# Fitting a minibinder to a CheB-type methylesterase domain

A phenylalanine on a target helix stands at the centre of this site, forming a hydrophobic patch with a proline and two methionines, with charged side chains nearby. The target is the CheB-type methylesterase domain of protein-glutamate methylesterase/protein-glutamine glutaminase 2 from Syntrophomonas wolfei subsp. wolfei.

Target sequence: VIAIGASTGGPEAIYQIVKNFNQDTPGTVIVQHMPAGFTRMYAERLNDTCVVEVKEAQNNDQVKMGQVLIAPGEYQMRLKQKAGNYMVECHPGEKVNGHCPAVDVLFDSVAQSAGARAVGIILTGMGSDGARGLLAMRKAGARTIGQDEASCVVYGMPKVAYELGAVEKQYPLNYIGQALYKLINQL

Starting binder, 65 residues: MLVVVWKLTKKEAKELKEIVIENLEKAGLSPEDVEPAIIVNGKLKAFKVQGFRYEVKDGVLYQVV

Predicted complex (target, then binder):
Amino acid sequence: VIAIGASTGGPEAIYQIVKNFNQDTPGTVIVQHMPAGFTRMYAERLNDTCVVEVKEAQNNDQVKMGQVLIAPGEYQMRLKQKAGNYMVECHPGEKVNGHCPAVDVLFDSVAQSAGARAVGIILTGMGSDGARGLLAMRKAGARTIGQDEASCVVYGMPKVAYELGAVEKQYPLNYIGQALYKLINQL
Amino acid sequence: MLVVVWKLTKKEAKELKEIVIENLEKAGLSPEDVEPAIIVNGKLKAFKVQGFRYEVKDGVLYQVV
Repeated sequence: VIAIGASTGGPEAIYQIVKNFNQDTPGTVIVQHMPAGFTRMYAERLNDTCVVEVKEAQNNDQVKMGQVLIAPGEYQMRLKQKAGNYMVECHPGEKVNGHCPAVDVLFDSVAQSAGARAVGIILTGMGSDGARGLLAMRKAGARTIGQDEASCVVYGMPKVAYELGAVEKQYPLNYIGQALYKLINQL
Repeated sequence: MLVVVWKLTKKEAKELKEIVIENLEKAGLSPEDVEPAIIVNGKLKAFKVQGFRYEVKDGVLYQVV
């Protein structure tokens, strides 16, 4: 399972990674800080321009190889495991770190349900959302990637995650896809 | 600072306006209560949704930071 969190500058950053995904890429779950309705438009845009299927997540969607799920605006999205299969739950909820969806909510759930079978990626964004959840993922055995300062629009979320010890290694945005595939091949 | 979100298609620009209006109505606000919303010739130019501030310039959606 690939888990990605982003905010300001995130739509382009996520595209630069997902544009190179193929139908053998592990199921991917994404929180982008974005309003309701915008998350659907964004998912449709990515689906139209990528080889992989991209959709806005619905409650109880299965996490599938070759598919990307975007958390809906105003919902918290969590990864769960049922009967040996990964799925997402999407529920309206309170803001976490000032956000709904929040990256920390997703990353904490990935740490609990996937552990070492996950790769976590934190990208450009203002604030600190995702840093603690990415640390939880790393402590659970997941590999973790951060966007580097030079390639960020806003070096906030990846900076806090790095300083907290959540990020195994940082890369320029244009190298994250390659770094990700190297890690996936080691799972 | 203006950060590019994406370049809007004609369809997306129309959908965007509908989304902004619907979000205001769900919050119990009218379009005239949306202080940062600027509409010129029926086109959105600047608006705020759920704490996010946006502008549209030359068909490109920007987030204002």

Binder Leu16, Ile19, Phe47 and Tyr54 surround that phenylalanine, target Phe38, while binder Trp6 lies against target Met34, Met41, Tyr42 and Arg45. Each variant applies one or two swaps to the incumbent, the best design so far. All structures, and every verdict on how a swap affects binding, come from computation rather than measurement.

## 1. Positions 12 and 61

Lysine in place of Glu12, with glutamine in place of Leu61, is predicted to diminish binding sharply. Glu12, on the binder's first helix, rests against target Met41 and forms a salt bridge with Arg45, while binder Leu61 only grazes target Phe38. The variant cannot be placed reliably on the target. Repulsion between lysine and arginine is plausible, but neither swap is isolated, and both are dropped.

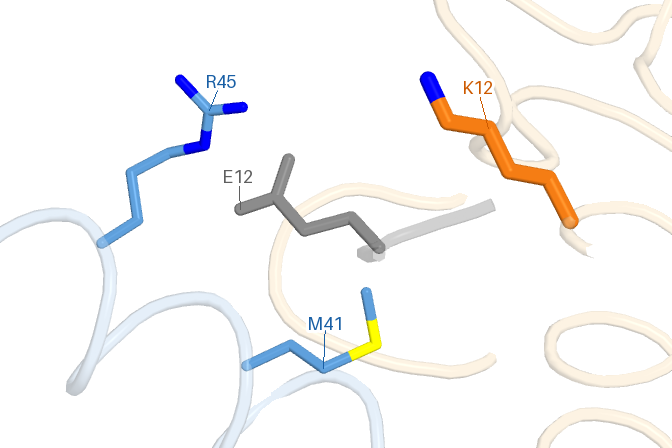
Lysine in place of Glu12, overlaid on the incumbent's pose near target Met41 and Arg45, with the old side chain gray, the new one orange and target residues blue. In every panel, a dashed line is a polar contact in that particular model; the text follows the consensus of the predictions, so the two can differ.

## 2. Position 41

Aspartate in place of Asn41 leaves predicted binding about the same. Neither residue makes lasting contact from this binder loop, which probably explains why the added charge matters little. The incumbent stays.

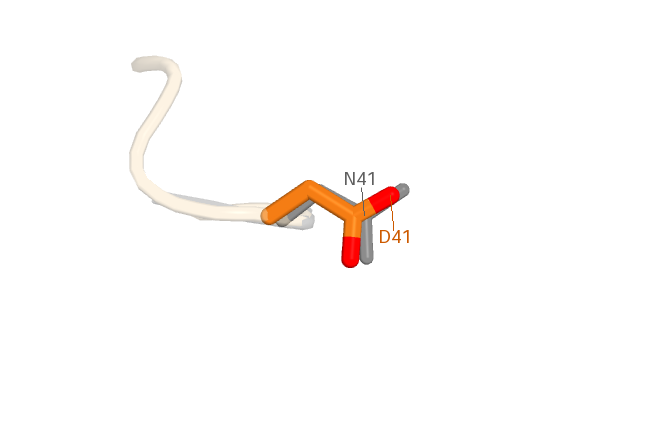
Aspartate in place of Asn41, with no target residue close enough to draw.

## 3. Position 7

With arginine in place of Lys7, predicted binding is essentially unchanged. This residue on the binder's first strand hydrogen-bonds to target Arg45 through its backbone, and the bond persists with either positive side chain. Lysine is retained.

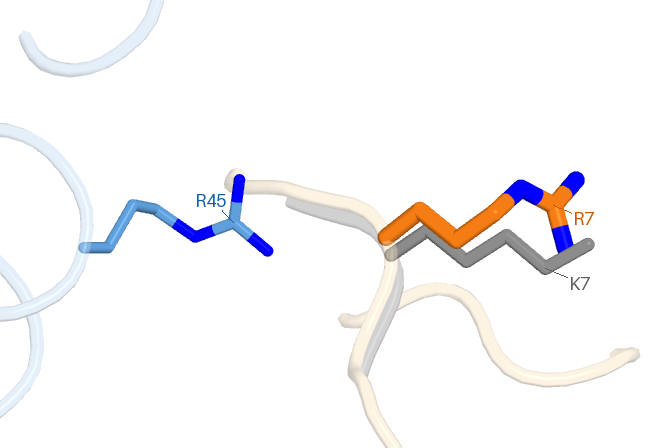
Arginine in place of Lys7, beside target Arg45.

## 4. Position 23

Leucine in place of Asn23 is predicted to boost binding. On the first helix, asparagine only brushes target Ala36, whereas leucine lightly touches Pro35 and Phe38 too. Packing also grows elsewhere: binder Leu16 reaches target Met41, and binder Val20 and Val49 reach target Phe38. A nonpolar residue at the rim may help its neighbours settle around the patch. This variant becomes the incumbent.

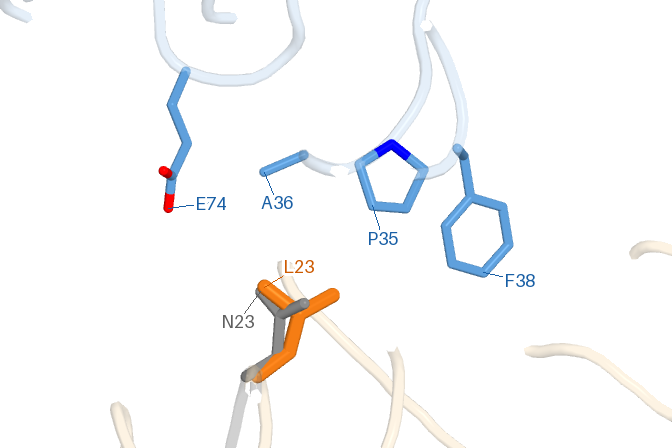
Leucine in place of Asn23, with target Pro35, Ala36, Phe38 and Glu74.

## 5. Position 12

Tyrosine in place of Glu12 is predicted to diminish binding greatly. Tyrosine lies against target Arg45 and hydrogen-bonds to Asp48, but gives up the salt bridge and the Met41 contact. Binder Lys26 also loses its salt bridge to target Glu74. The new hydrogen bond seems a poor substitute for charge pairing, and glutamate stays.

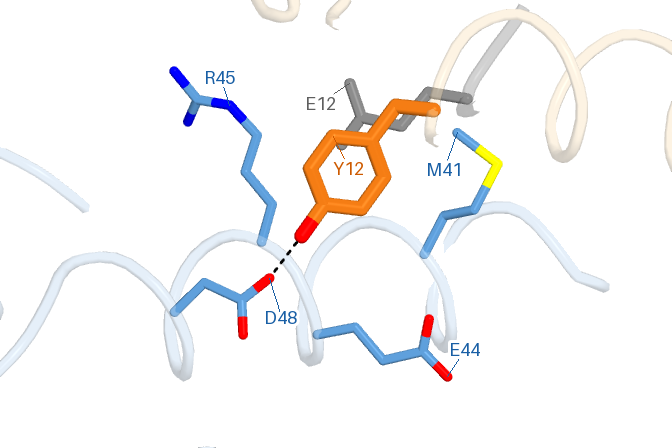
Tyrosine in place of Glu12, with target Met41, Glu44, Arg45 and Asp48.

## 6. Positions 47 and 52

Together, leucine in place of Phe47 and alanine in place of Phe52 are predicted to diminish binding severely. Leucine, on the third strand, still meets target Phe38. Alanine, on the fourth, loses the ring's packing against target His33, Met34 and Pro35, and binder Val20, Val49 and Gln50 shed contacts too. The missing ring at 52 is the likelier cause, though the pairing leaves that unproven. Neither swap is kept.

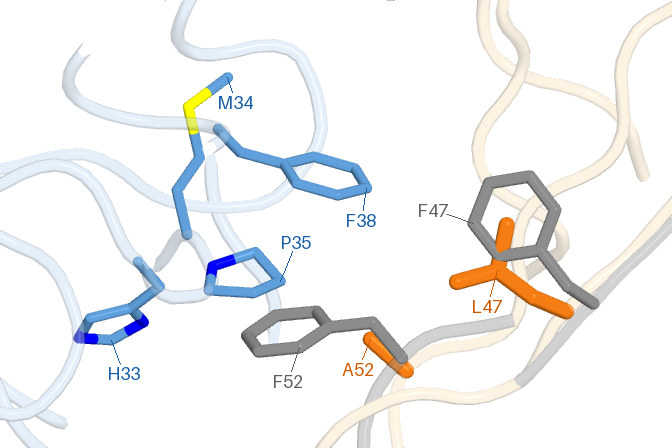
Alanine in place of Phe52 and leucine in place of Phe47, with target His33, Met34, Pro35 and Phe38.

## 7. Positions 15 and 63

This variant puts aspartate in place of Glu15 and methionine in place of Gln63, and is predicted to diminish binding steeply. In the incumbent, helical Glu15 pairs with target Arg40 and touches Met41, despite the like charge of nearby Glu44. Binder Gln63 just skims target Thr8. Aspartate may be too short for the salt bridge, but no dependable pose confirms this. The incumbent stands.

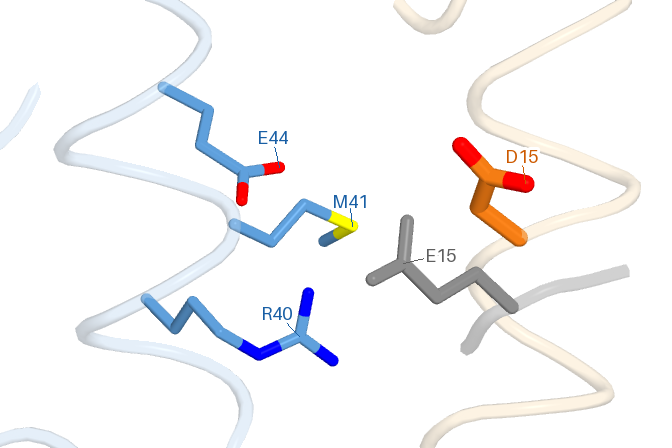
Aspartate in place of Glu15, with target Arg40, Met41 and Glu44.

## 8. Positions 7 and 16

Glycine in place of Lys7, alongside histidine in place of Leu16, is predicted to diminish binding greatly. Binder Leu16 sits against target Phe38 and Met41, an unpromising setting for a polar ring. Glycine could also loosen the strand whose backbone bonds to target Arg45. The variant's placement is too uncertain to tell, and both swaps are discarded.

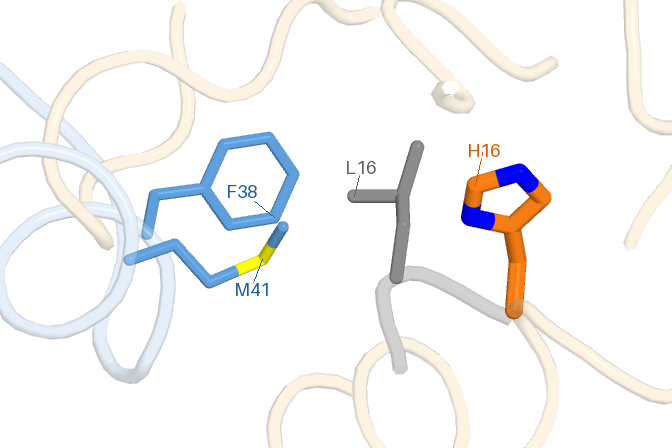
Histidine in place of Leu16, overlaid on the incumbent's pose beside target Phe38 and Met41.

## 9. Positions 5 and 52

With isoleucine in place of Val5 and tryptophan in place of Phe52, binding is predicted to diminish. Isoleucine preserves the first strand's contact with target Pro11. Tryptophan leaves target His33, Met34 and Pro35, merely grazing Thr8 and His99, and binder Gln50 loses its hydrogen bond to target Ala36. The double ring may be too bulky for this spot. The incumbent is unchanged.

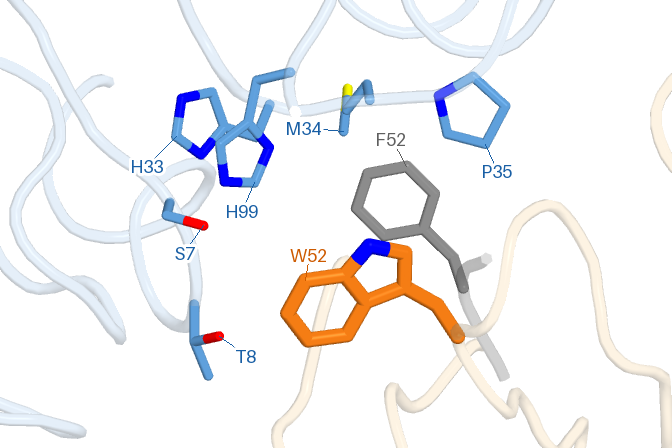
Tryptophan in place of Phe52, with target Ser7, Thr8, His33, Met34, Pro35 and His99.

## 10. Positions 19 and 54

Phenylalanine in place of Ile19, plus glutamine in place of Tyr54, is predicted to diminish binding by a wide margin. From the helix, Ile19 fits against target Gly37, Phe38 and Met41; from the fourth strand, Tyr54 covers target Pro35 and Phe38. No trustworthy pose emerges, so crowding at 19 and lost aromatic packing at 54 both remain conjectures. Neither swap advances.

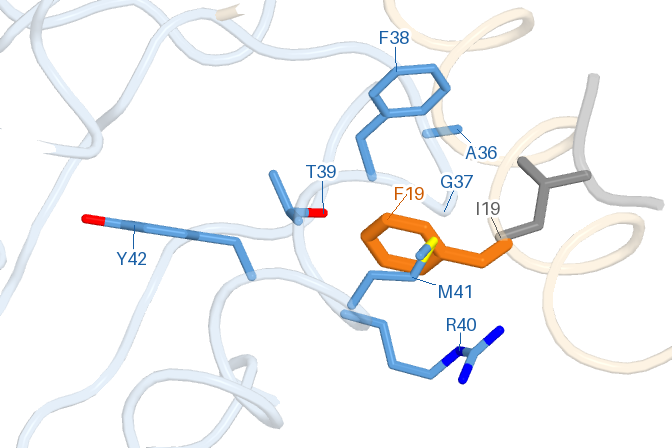
Phenylalanine in place of Ile19, overlaid on the incumbent's pose near target Gly37, Phe38 and Met41.

## 11. Positions 12 and 63

Combining methionine in place of Glu12 with methionine in place of Gln63 is predicted to diminish binding sharply. The binder's placement becomes uncertain. Methionine cannot form a salt bridge with target Arg45, a shortcoming shared by lysine and tyrosine. However, the fifth-strand swap at 63 also appears in variant 7 and may contribute. Both are dropped.

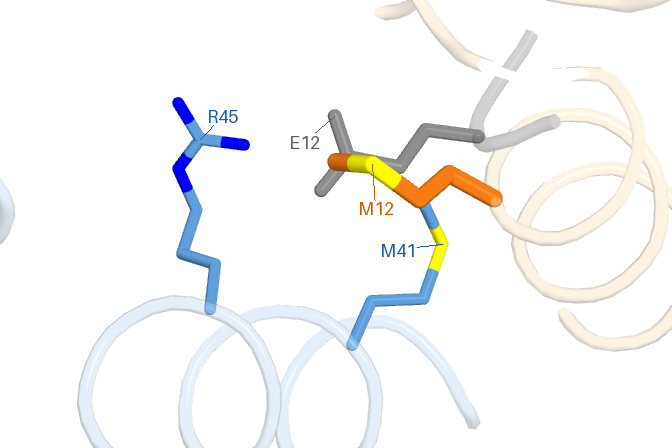
Methionine in place of Glu12, overlaid on the incumbent's pose beside target Met41 and Arg45.

## 12. Position 50

Glutamate in place of Gln50 is predicted to diminish binding. This loop glutamine rests on target Pro35 and hydrogen-bonds to Glu74 and the Ala36 backbone. Glutamate keeps the proline contact but loses both bonds and brings negative charge near target Glu74, while binder Phe52 slips off target Met34. A neutral amide that can donate hydrogen bonds appears better suited, and glutamine stays.

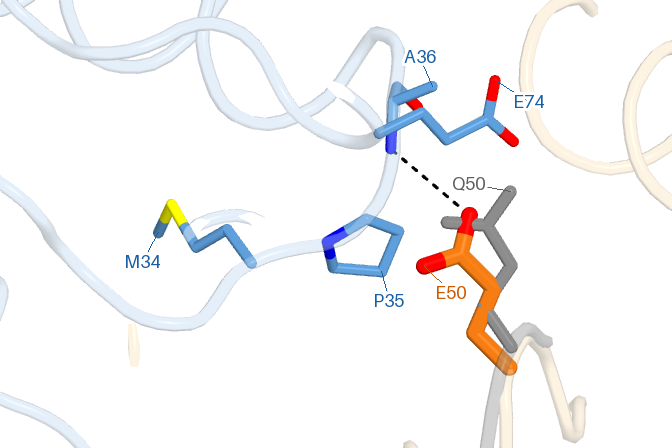
Glutamate in place of Gln50, with target Met34, Pro35, Ala36 and Glu74.

## 13. Positions 50 and 52

Asparagine in place of Gln50 and tyrosine in place of Phe52 are jointly predicted to diminish binding. Asparagine loses glutamine's hydrogen bonds and scarcely reaches target Pro35, and tyrosine only brushes target His99. Binder Val49 and Tyr54 lose packing as well. The shorter amide may lack the necessary reach, although either swap could be responsible. The incumbent holds.

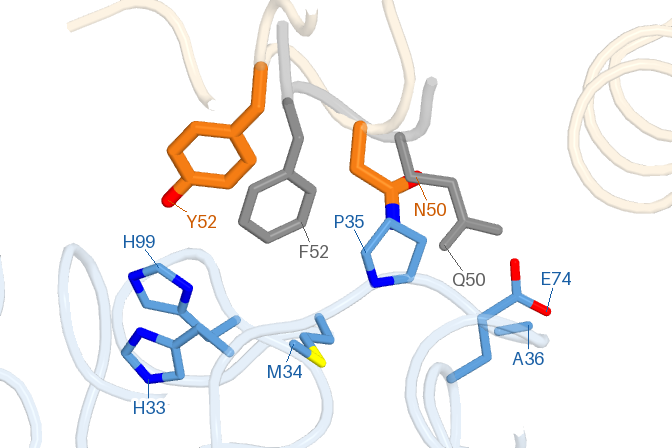
Asparagine in place of Gln50 and tyrosine in place of Phe52, with target His33, Met34, Pro35, Ala36, Glu74 and His99.

## 14. Positions 34 and 52

Proline in place of Val34, with tyrosine in place of Phe52, is predicted to boost binding. Binder loop position 34 has no lasting target contact either way. Tyrosine keeps the ring's packing on target His33, Met34 and Pro35 and adds packing and a hydrogen bond with His99. The contrast with variant 13 suggests that tyrosine fits when binder Gln50 is intact, though proline may also help by stiffening its loop. Both swaps enter the incumbent.

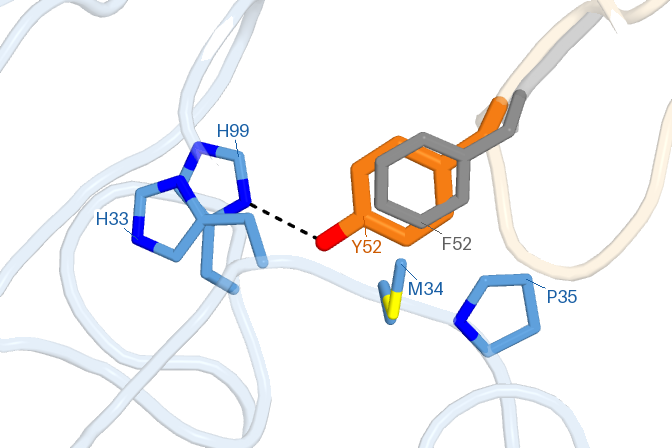
Tyrosine in place of Phe52, with target His33, Met34, Pro35 and His99.

## 15. Positions 18 and 36

With lysine in place of Glu18 and valine in place of Pro36, the prediction is a boost in binding. Neither the helix position nor the loop position steadily touches the target before or after, so contacts do not explain the gain. Both swaps are carried forward.

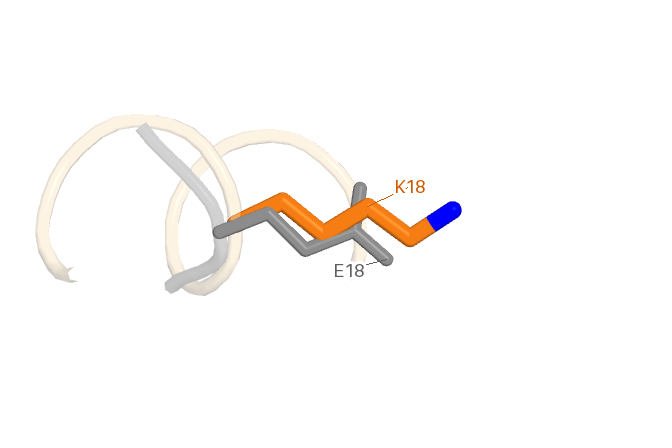
Lysine in place of Glu18, with no target residue close enough to draw.

## The best design

Variant 15 is the overall best, carrying Lys18, Leu23, Pro34, Val36 and Tyr52. Its interface is modelled with confidence, and it is predicted to bind far better than the starting binder.

Final sequence: MLVVVWKLTKKEAKELKKIVIELLEKAGLSPEDPEVAIIVNGKLKAFKVQGYRYEVKDGVLYQVV

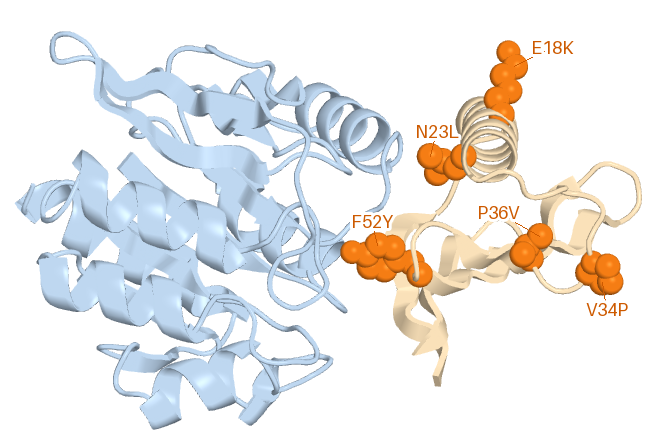
The whole final complex, with the target pale blue, the binder pale orange and side chains that differ from the start as orange spheres.

## What this target wants

The predictions favor a close hydrophobic fit around target Met34, Pro35, Phe38 and Met41, supplied by binder Trp6, Leu16, Ile19, Val20, Phe47, Val49 and Tyr54, with leucine at 23 nearby. At binder position 52 they favor a single aromatic ring, which as tyrosine can also bond to target His99.

Around that patch they favor matched polar partners: binder Glu12 with target Arg45, and binder Gln50 with target Ala36 and Glu74, both supported by single swaps. Salt bridges from binder Glu15 and Lys26 to target Arg40 and Glu74, respectively, are modelled but never tested alone.

The clearest changes to avoid are removing the negative charge at binder position 12 and introducing one at 50. Paired swaps argue less directly against shortening 15 or 50, placing polar residues at 16 or 54, enlarging 19, and putting either alanine or tryptophan at 52.